Biochemist: The target is a PemK/MazF family toxin from a type II toxin-antitoxin system of Cetobacterium sp.: MPMLKGEVWLAEFPFEEDPNQSKIRPVVILDNGNLEHLKVLSVKITSKFARDEYDVPLLYWQQAKLRFPSIARTSKFMYLPKSVFKYRLGDLHDDDMKLLETKFMEFIMNSNK

The starting binder is an antibody Fv: VH: QVQLVQSGAEVKKPGSSVKVSCKASGGSISNLRISWVRQAPGQGLEWMGWIDAFTGYKNYAQKFQGRVIITADESSNTAYMELNSLKSEDTAVYYCAKDLVYTNGGIPGPSNGALDIWGQGTMVTVSS VL: DIVLTQTPLSLPVSLGDQASISCRSSQSLVDEDDDNYIHWYLQKPGQSPKLLIYKSSNRASGVPDRFSGSGSGTDFTLKISRVEAEDLGVYFCSQETLTLKITFGAGTKLELK

This is the structural model for those sequences.
Amino acid sequence: MPMLKGEVWLAEFPFEEDPNQSKIRPVVILDNGNLEHLKVLSVKITSKFARDEYDVPLLYWQQAKLRFPSIARTSKFMYLPKSVFKYRLGDLHDDDMKLLETKFMEFIMNSNK
Amino acid sequence: QVQLVQSGAEVKKPGSSVKVSCKASGGSISNLRISWVRQAPGQGLEWMGWIDAFTGYKNYAQKFQGRVIITADESSNTAYMELNSLKSEDTAVYYCAKDLVYTNGGIPGPSNGALDIWGQGTMVTVSS
Amino acid sequence: DIVLTQTPLSLPVSLGDQASISCRSSQSLVDEDDDNYIHWYLQKPGQSPKLLIYKSSNRASGVPDRFSGSGSGTDFTLKISRVEAEDLGVYFCSQETLTLKITFGAGTKLELK
């Protein structure tokens, strides 16, 4: 049951303001790393409109088996335990993944200022 | 507009199974998420589960887990609900219903379980 | 599971009255990106339920403007500004939030005095 970078899953994603609660939603895996982890770095996917420059429109959302036009919100990422991943939908298109990784790195670099 | 037409009333014995159909017209079932909701005589609405026909993902109410099987057949444009090991308490009208497609600025999105089109209902009576 | 509590269970009215029906959830239905909302249905005897209000405050197609919905968090209200005979029946609230499972309130019967 490999969980690889670029895979899109339905997973329990904790609320930021109340982490004792979570909601099942789409996420994309950014990194399962060299860490051999019980946890996987994941980015929230939403069908809401983009709010800022770190929200990446997923041009090929249908190929990733998302039902609605969607964005990846790179500012909303979390290390999630593998146990909260419920159902594999598909894989993000390479072009969407490249832009996502670029915007994620931009967010991380700007947040350190 | 999408319409949902269900199969006819059924009379069943305890311990048997029933399979209710829900045929979509005016749109492809692969674009729909179909819920099954039942209503015992004189009682409220009880959600049983849904299938997202696009992804194949299914979700069932805990009460029905292990007894209900919800499927969709794209070639016949029909969703099905099968309830096994029937008891007299399963006597009810069974509805199928589809999610509303929410639009915001012309862009479709989820309605978070708002059910806008319902089938006519299928009466299932379980008696000896 | 999220429990929806409707009050009152029975609401006797005269035609032309204003009516107000409450739906309270056992947990908060709010998220920063994806609001979890209450939906409202009317069911007349012998008929399938009909969607009236979705996402707390949006009227479904063909629903008169005398119906309005409001609320957030745990407390939600359906109001009818002037009850007409066609409005009589049982009103249900519903939600789908955390685990992608739908629950319904027990219903409120709107009936003539």

Where do they meet?

Structural biologist: The structures and binding changes here are all computed predictions, not laboratory measurements. Numbering runs sequentially along each chain; H: marks the heavy chain, L: the light, and target residues have no prefix.

In CDR-H2, H:Phe54 lies against Lys65, Leu66 and Arg67, H:Asp52 forms a salt bridge with Arg67, and H:Thr55 and H:Tyr57 meet Tyr87. CDR-H3 covers Phe49, Phe68 and Pro69. The light chain reaches Phe15 and Ile24, while L:Asp33 pairs with Lys44 and Arg73.

Biochemist: Does predicted binding rise after mutating H:asparagine 31 to glutamate?

Structural biologist: No, it stays flat, so we keep the starting design. Both versions of this CDR-H1 residue make a backbone hydrogen bond with Arg67, and the added charge finds no salt bridge.

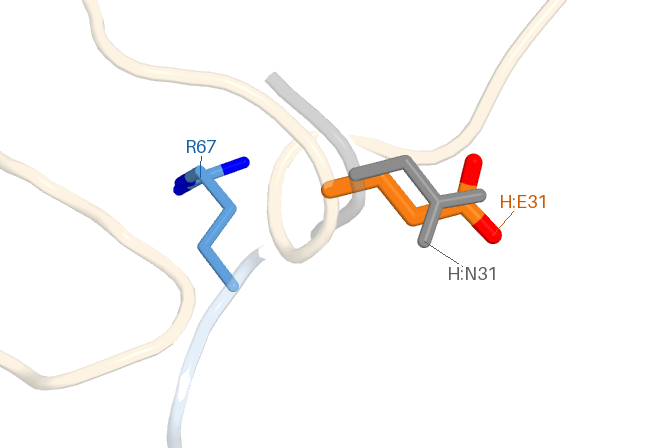
H:asparagine 31 to glutamate near Arg67, with the old side chain gray, the new one orange and the target blue. Dashes in these pictures mark polar contacts in a single prediction; only those that persist from model to model count as bonds in the text.

Biochemist: Is binding gained or reduced with H:phenylalanine 54 to glutamine plus L:aspartate 31 to leucine?

Structural biologist: Sharply reduced in the prediction, and both are dropped. Originally H:Phe54 rests on Lys65 through Arg67, and L:Asp31 in CDR-L1 on Phe15. The mutant cannot be placed reliably on the target, and this candidate cannot separate losing the ring from losing the charge.

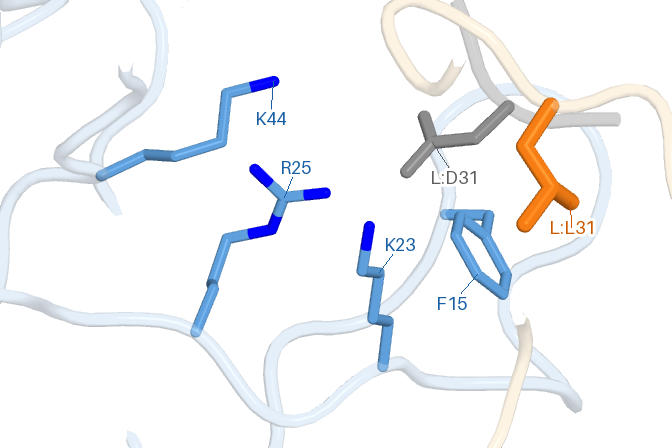
L:aspartate 31 to leucine, with Phe15, Lys23, Arg25 and Lys44.

Biochemist: Suppose we mutate L:threonine 99 to leucine. Would that make a poorer binder?

Structural biologist: No, a better one by prediction, and it becomes the best design so far. This CDR-L3 threonine only grazes Ile24, whereas leucine packs against both Ile24 and Glu12. The longer, nonpolar side chain probably covers that strand surface more fully.

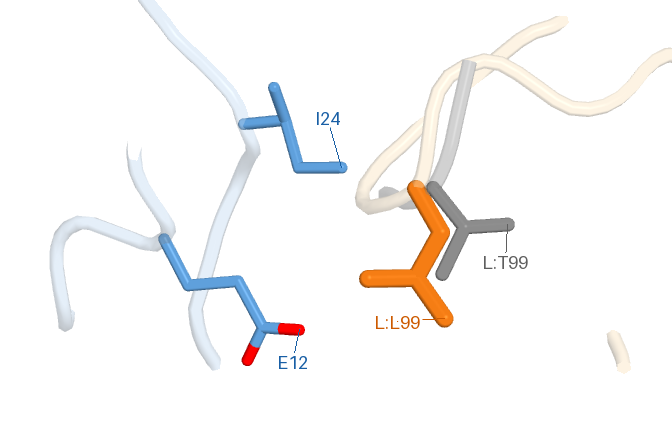
L:leucine 99 replacing threonine, beside Glu12 and Ile24.

Biochemist: Building on that, does binding rise with H:phenylalanine 54 to asparagine alone?

Structural biologist: No, predicted binding falls steeply, so phenylalanine stays. Its ring lies against Lys65 and Arg67; with asparagine, no dependable binding pose emerges. Lysine and arginine have long hydrocarbon stems, which a small amide presumably covers poorly.

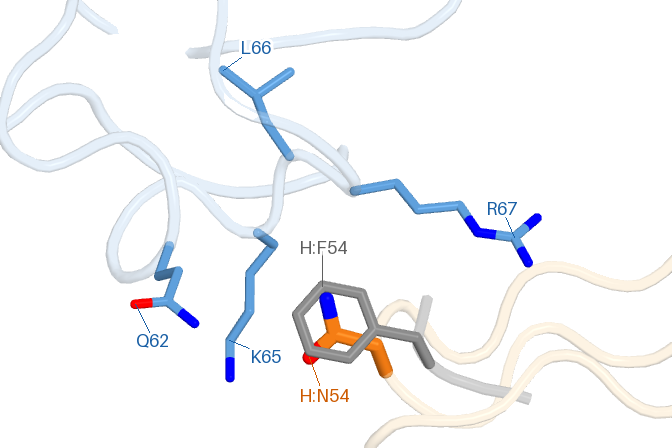
H:phenylalanine 54 to asparagine, with Gln62, Lys65, Leu66 and Arg67.

Biochemist: And H:aspartate 99 to asparagine: gained or reduced?

Structural biologist: Predicted binding is greatly reduced, and the aspartate is retained. It sits in CDR-H3, hardly touching Arg67, yet the mutant's placement becomes uncertain. So faint a contact doesn't explain the loss. The charge may attract Arg67 from a distance or help shape the loop.

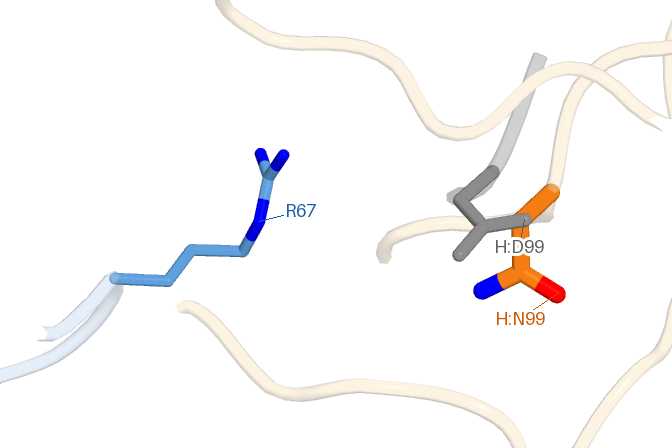
H:aspartate 99 to asparagine, with Arg67.

Biochemist: Would H:proline 108 to leucine, together with L:aspartate 31 to threonine, weaken the binder?

Structural biologist: Yes, it is predicted to be poorer, and neither is kept. At H:108, proline and leucine alike just brush Phe68 and Pro69. L:Asp31 skims Phe15, Lys23 and Arg25, while threonine packs on Phe15. Losing a charge near basic residues or loosening CDR-H3 could outweigh that packing, but we can't tell which.

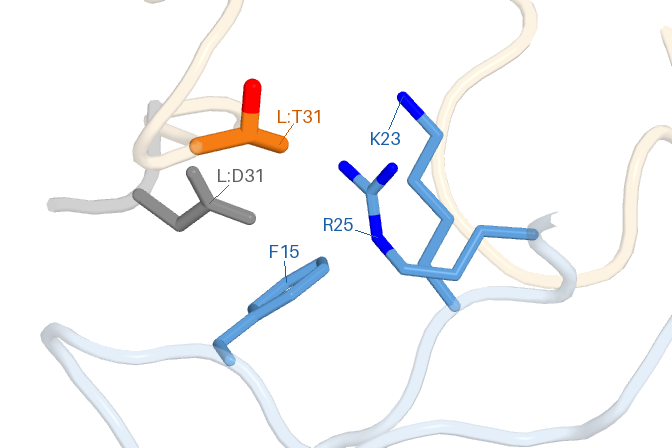
L:aspartate 31 to threonine, near Phe15, Lys23 and Arg25.

Biochemist: Does binding rise after L:leucine 29 to tryptophan?

Structural biologist: Yes, the predicted rise is large, making this the best design so far. Leucine has no consistent contact with the target, but tryptophan packs against Phe15. Nearby, L:Asp31 gains a salt bridge to Lys44, and L:Glu32 to Arg51 and Arg73. The broad indole may settle CDR-L1 against the aromatic ring, positioning its acidic neighbors.

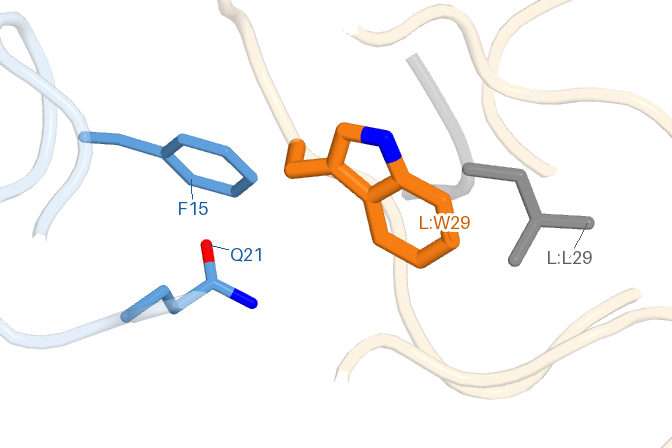
L:leucine 29 to tryptophan near Phe15 and Gln21, with the old binder laid onto the new pose.

Biochemist: In that same loop, do we gain or lose with L:aspartate 34 to phenylalanine?

Structural biologist: We lose predicted binding, so aspartate remains. It packs on Phe15 and Lys23 and forms salt bridges with Lys23 and Arg25; phenylalanine keeps only the Lys23 packing. L:Glu32 also loses its bonds to Arg51 and Arg73, and L:Asp33 its packing on Thr46. Bulk apparently cannot replace charge here.

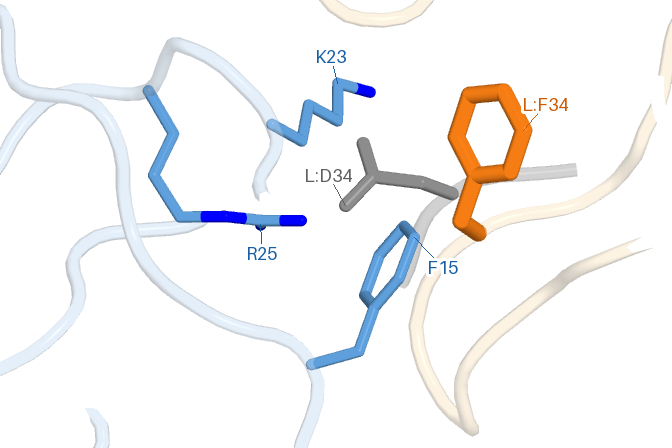
L:aspartate 34 to phenylalanine, with Phe15, Lys23 and Arg25.

Biochemist: Suppose we combine H:alanine 53 to isoleucine with H:isoleucine 107 to valine. A poorer binder?

Structural biologist: No, the prediction is a better one, and the pair joins the best design so far. H:53 barely reaches Arg67 either way, while valine at H:107 keeps isoleucine's packing on Phe49 but gives up Pro69. Elsewhere, H:Phe54 gains packing on Leu66, L:Ser28 a backbone hydrogen bond with Gln21, and L:Glu32 a salt bridge to Lys76. The bridges from L:Glu32 to Arg73 and L:Asp33 to Arg51 disappear. This suggests a subtle reseating, which neither mutation can claim alone.

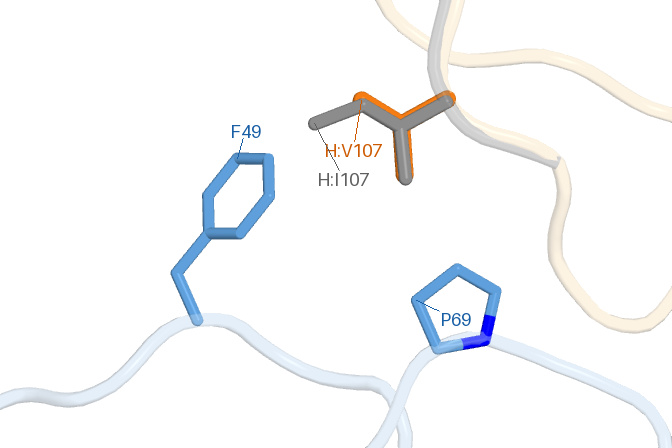
H:isoleucine 107 to valine, beside Phe49 and Pro69.

Biochemist: Does H:phenylalanine 54 to glycine raise binding?

Structural biologist: No, it drops heavily in the model, and we discard it. Phenylalanine covers Lys65, Leu66 and Arg67 and makes a backbone hydrogen bond with Lys65; glycine holds no lasting contact. Some contacts form elsewhere, including H:Val101 on Phe68, but L:Asp33 loses its hydrogen bonds to Thr46 and Lys48. Every replacement tried at H:54 removes the ring, suggesting that it anchors the interface.

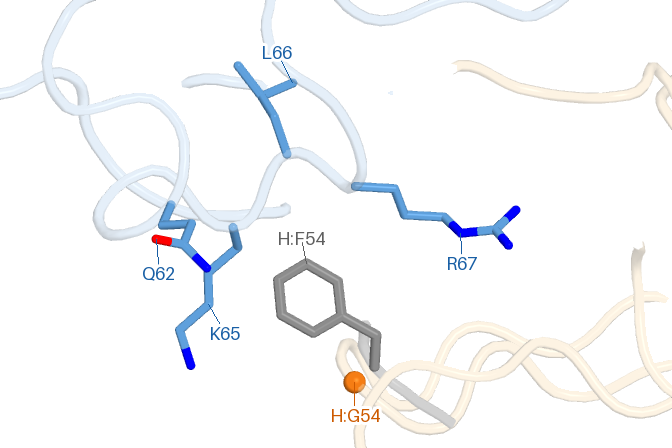
H:phenylalanine 54 to glycine, with Gln62, Lys65, Leu66 and Arg67.

Biochemist: Is binding gained or reduced with H:asparagine 31 to aspartate?

Structural biologist: Neither; predicted binding is essentially unchanged, and asparagine stays. The backbone hydrogen bond with Arg67 persists, though L:Asp33 loses its own with Lys48. As with glutamate, the side chain seems to matter little.

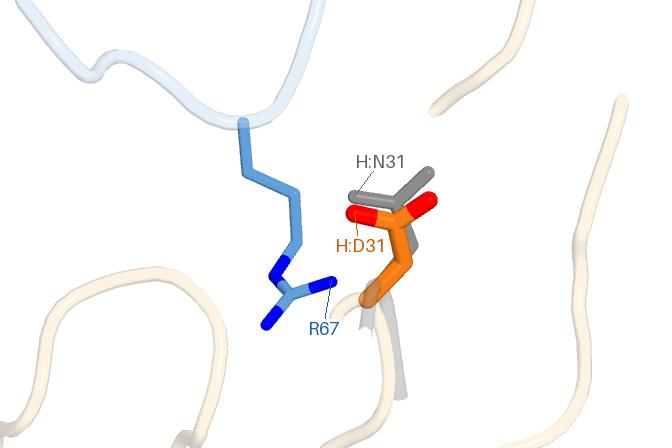
H:asparagine 31 to aspartate, near Arg67.

Biochemist: Would the antibody bind more poorly with L:aspartate 35 to asparagine?

Structural biologist: Yes, far more poorly by prediction, so it isn't adopted. This CDR-L1 aspartate forms a salt bridge with Lys48, whereas asparagine makes no stable contact. H:Phe54 also loses Leu66 and L:Asp34 loses Phe15, although L:Asp31 picks up Arg25. The side chains are similar in shape, which points to the charge.

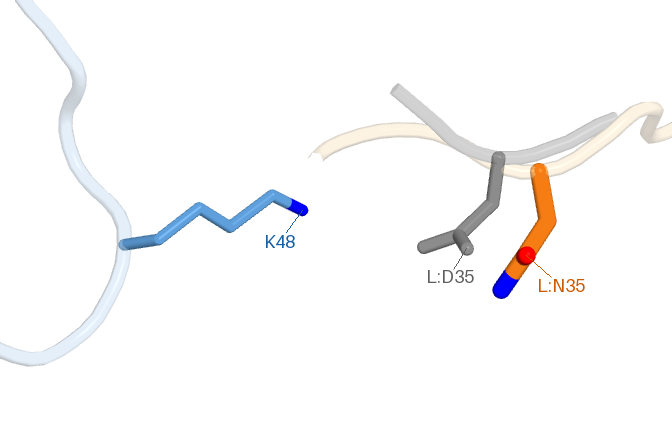
L:aspartate 35 to asparagine, with Lys48.

Biochemist: Does binding rise with L:serine 28 to glycine?

Structural biologist: No, the prediction is about level, and we keep serine. The hydrogen bond with Gln21 survives, as suits a backbone interaction. L:Glu32 gains a salt bridge to Lys44 without evident benefit.

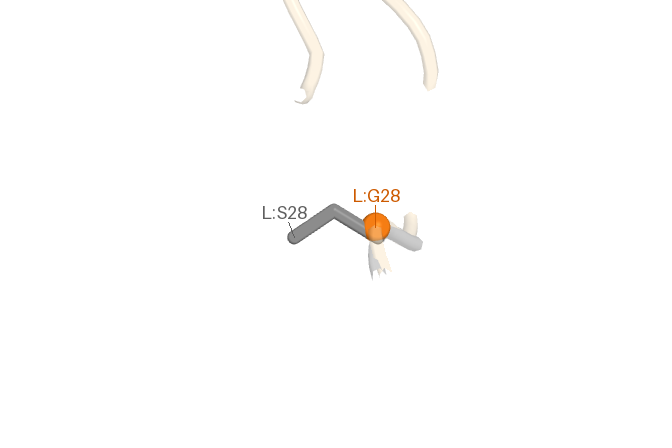
L:serine 28 to glycine, with no target residue close enough to be drawn.

Biochemist: What about H:glycine 109 to alanine, a gain or a loss?

Structural biologist: Neither, as modelled, so glycine stays. Both residues only graze Phe68. H:Val101 gains packing on Phe68 and H:Asn104 on Phe49, while L:Asp33 loses its hydrogen bond to Thr46. CDR-H3 seems simply to tolerate the extra methyl.

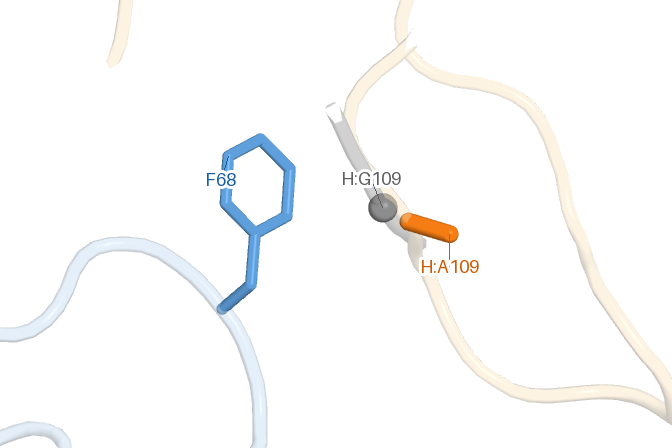
H:glycine 109 to alanine, beside Phe68.

Biochemist: Which design is best overall?

Structural biologist: The one combining L:threonine 99 to leucine, L:leucine 29 to tryptophan, H:alanine 53 to isoleucine and H:isoleucine 107 to valine. Its interface is confidently modelled, and it is predicted to bind far better than the starting design: VH: QVQLVQSGAEVKKPGSSVKVSCKASGGSISNLRISWVRQAPGQGLEWMGWIDIFTGYKNYAQKFQGRVIITADESSNTAYMELNSLKSEDTAVYYCAKDLVYTNGGVPGPSNGALDIWGQGTMVTVSS VL: DIVLTQTPLSLPVSLGDQASISCRSSQSWVDEDDDNYIHWYLQKPGQSPKLLIYKSSNRASGVPDRFSGSGSGTDFTLKISRVEAEDLGVYFCSQETLLLKITFGAGTKLELK

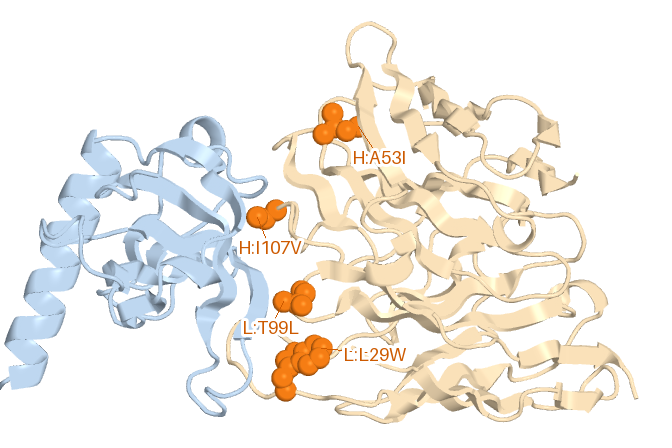
The final complex, with the target pale blue, the binder pale orange and side chains that differ from the start as orange spheres.

Biochemist: So what does this target want from a binder?

Structural biologist: The predictions favor large nonpolar side chains at particular spots: phenylalanine at H:54 over Lys65 through Arg67, tryptophan at L:29 against Phe15, and leucine at L:99 against Glu12 and Ile24. They also favor H:Ile53 and H:Val107 as a pair, with CDR-H3 covering Phe49, Phe68 and Pro69.

Around that packing, they favor acids facing the target's basic residues, especially L:Asp34 at Lys23 and Arg25, and L:Asp35 at Lys48. L:Asp31, L:Glu32, L:Asp33 and H:Asp52 supply further salt bridges. H:31, L:28 and H:109 accept the substitutions tried without improving. The changes to avoid are replacing the H:54 ring with something small or polar, and removing the charge at L:34, L:35 or even H:99, which scarcely touches the target.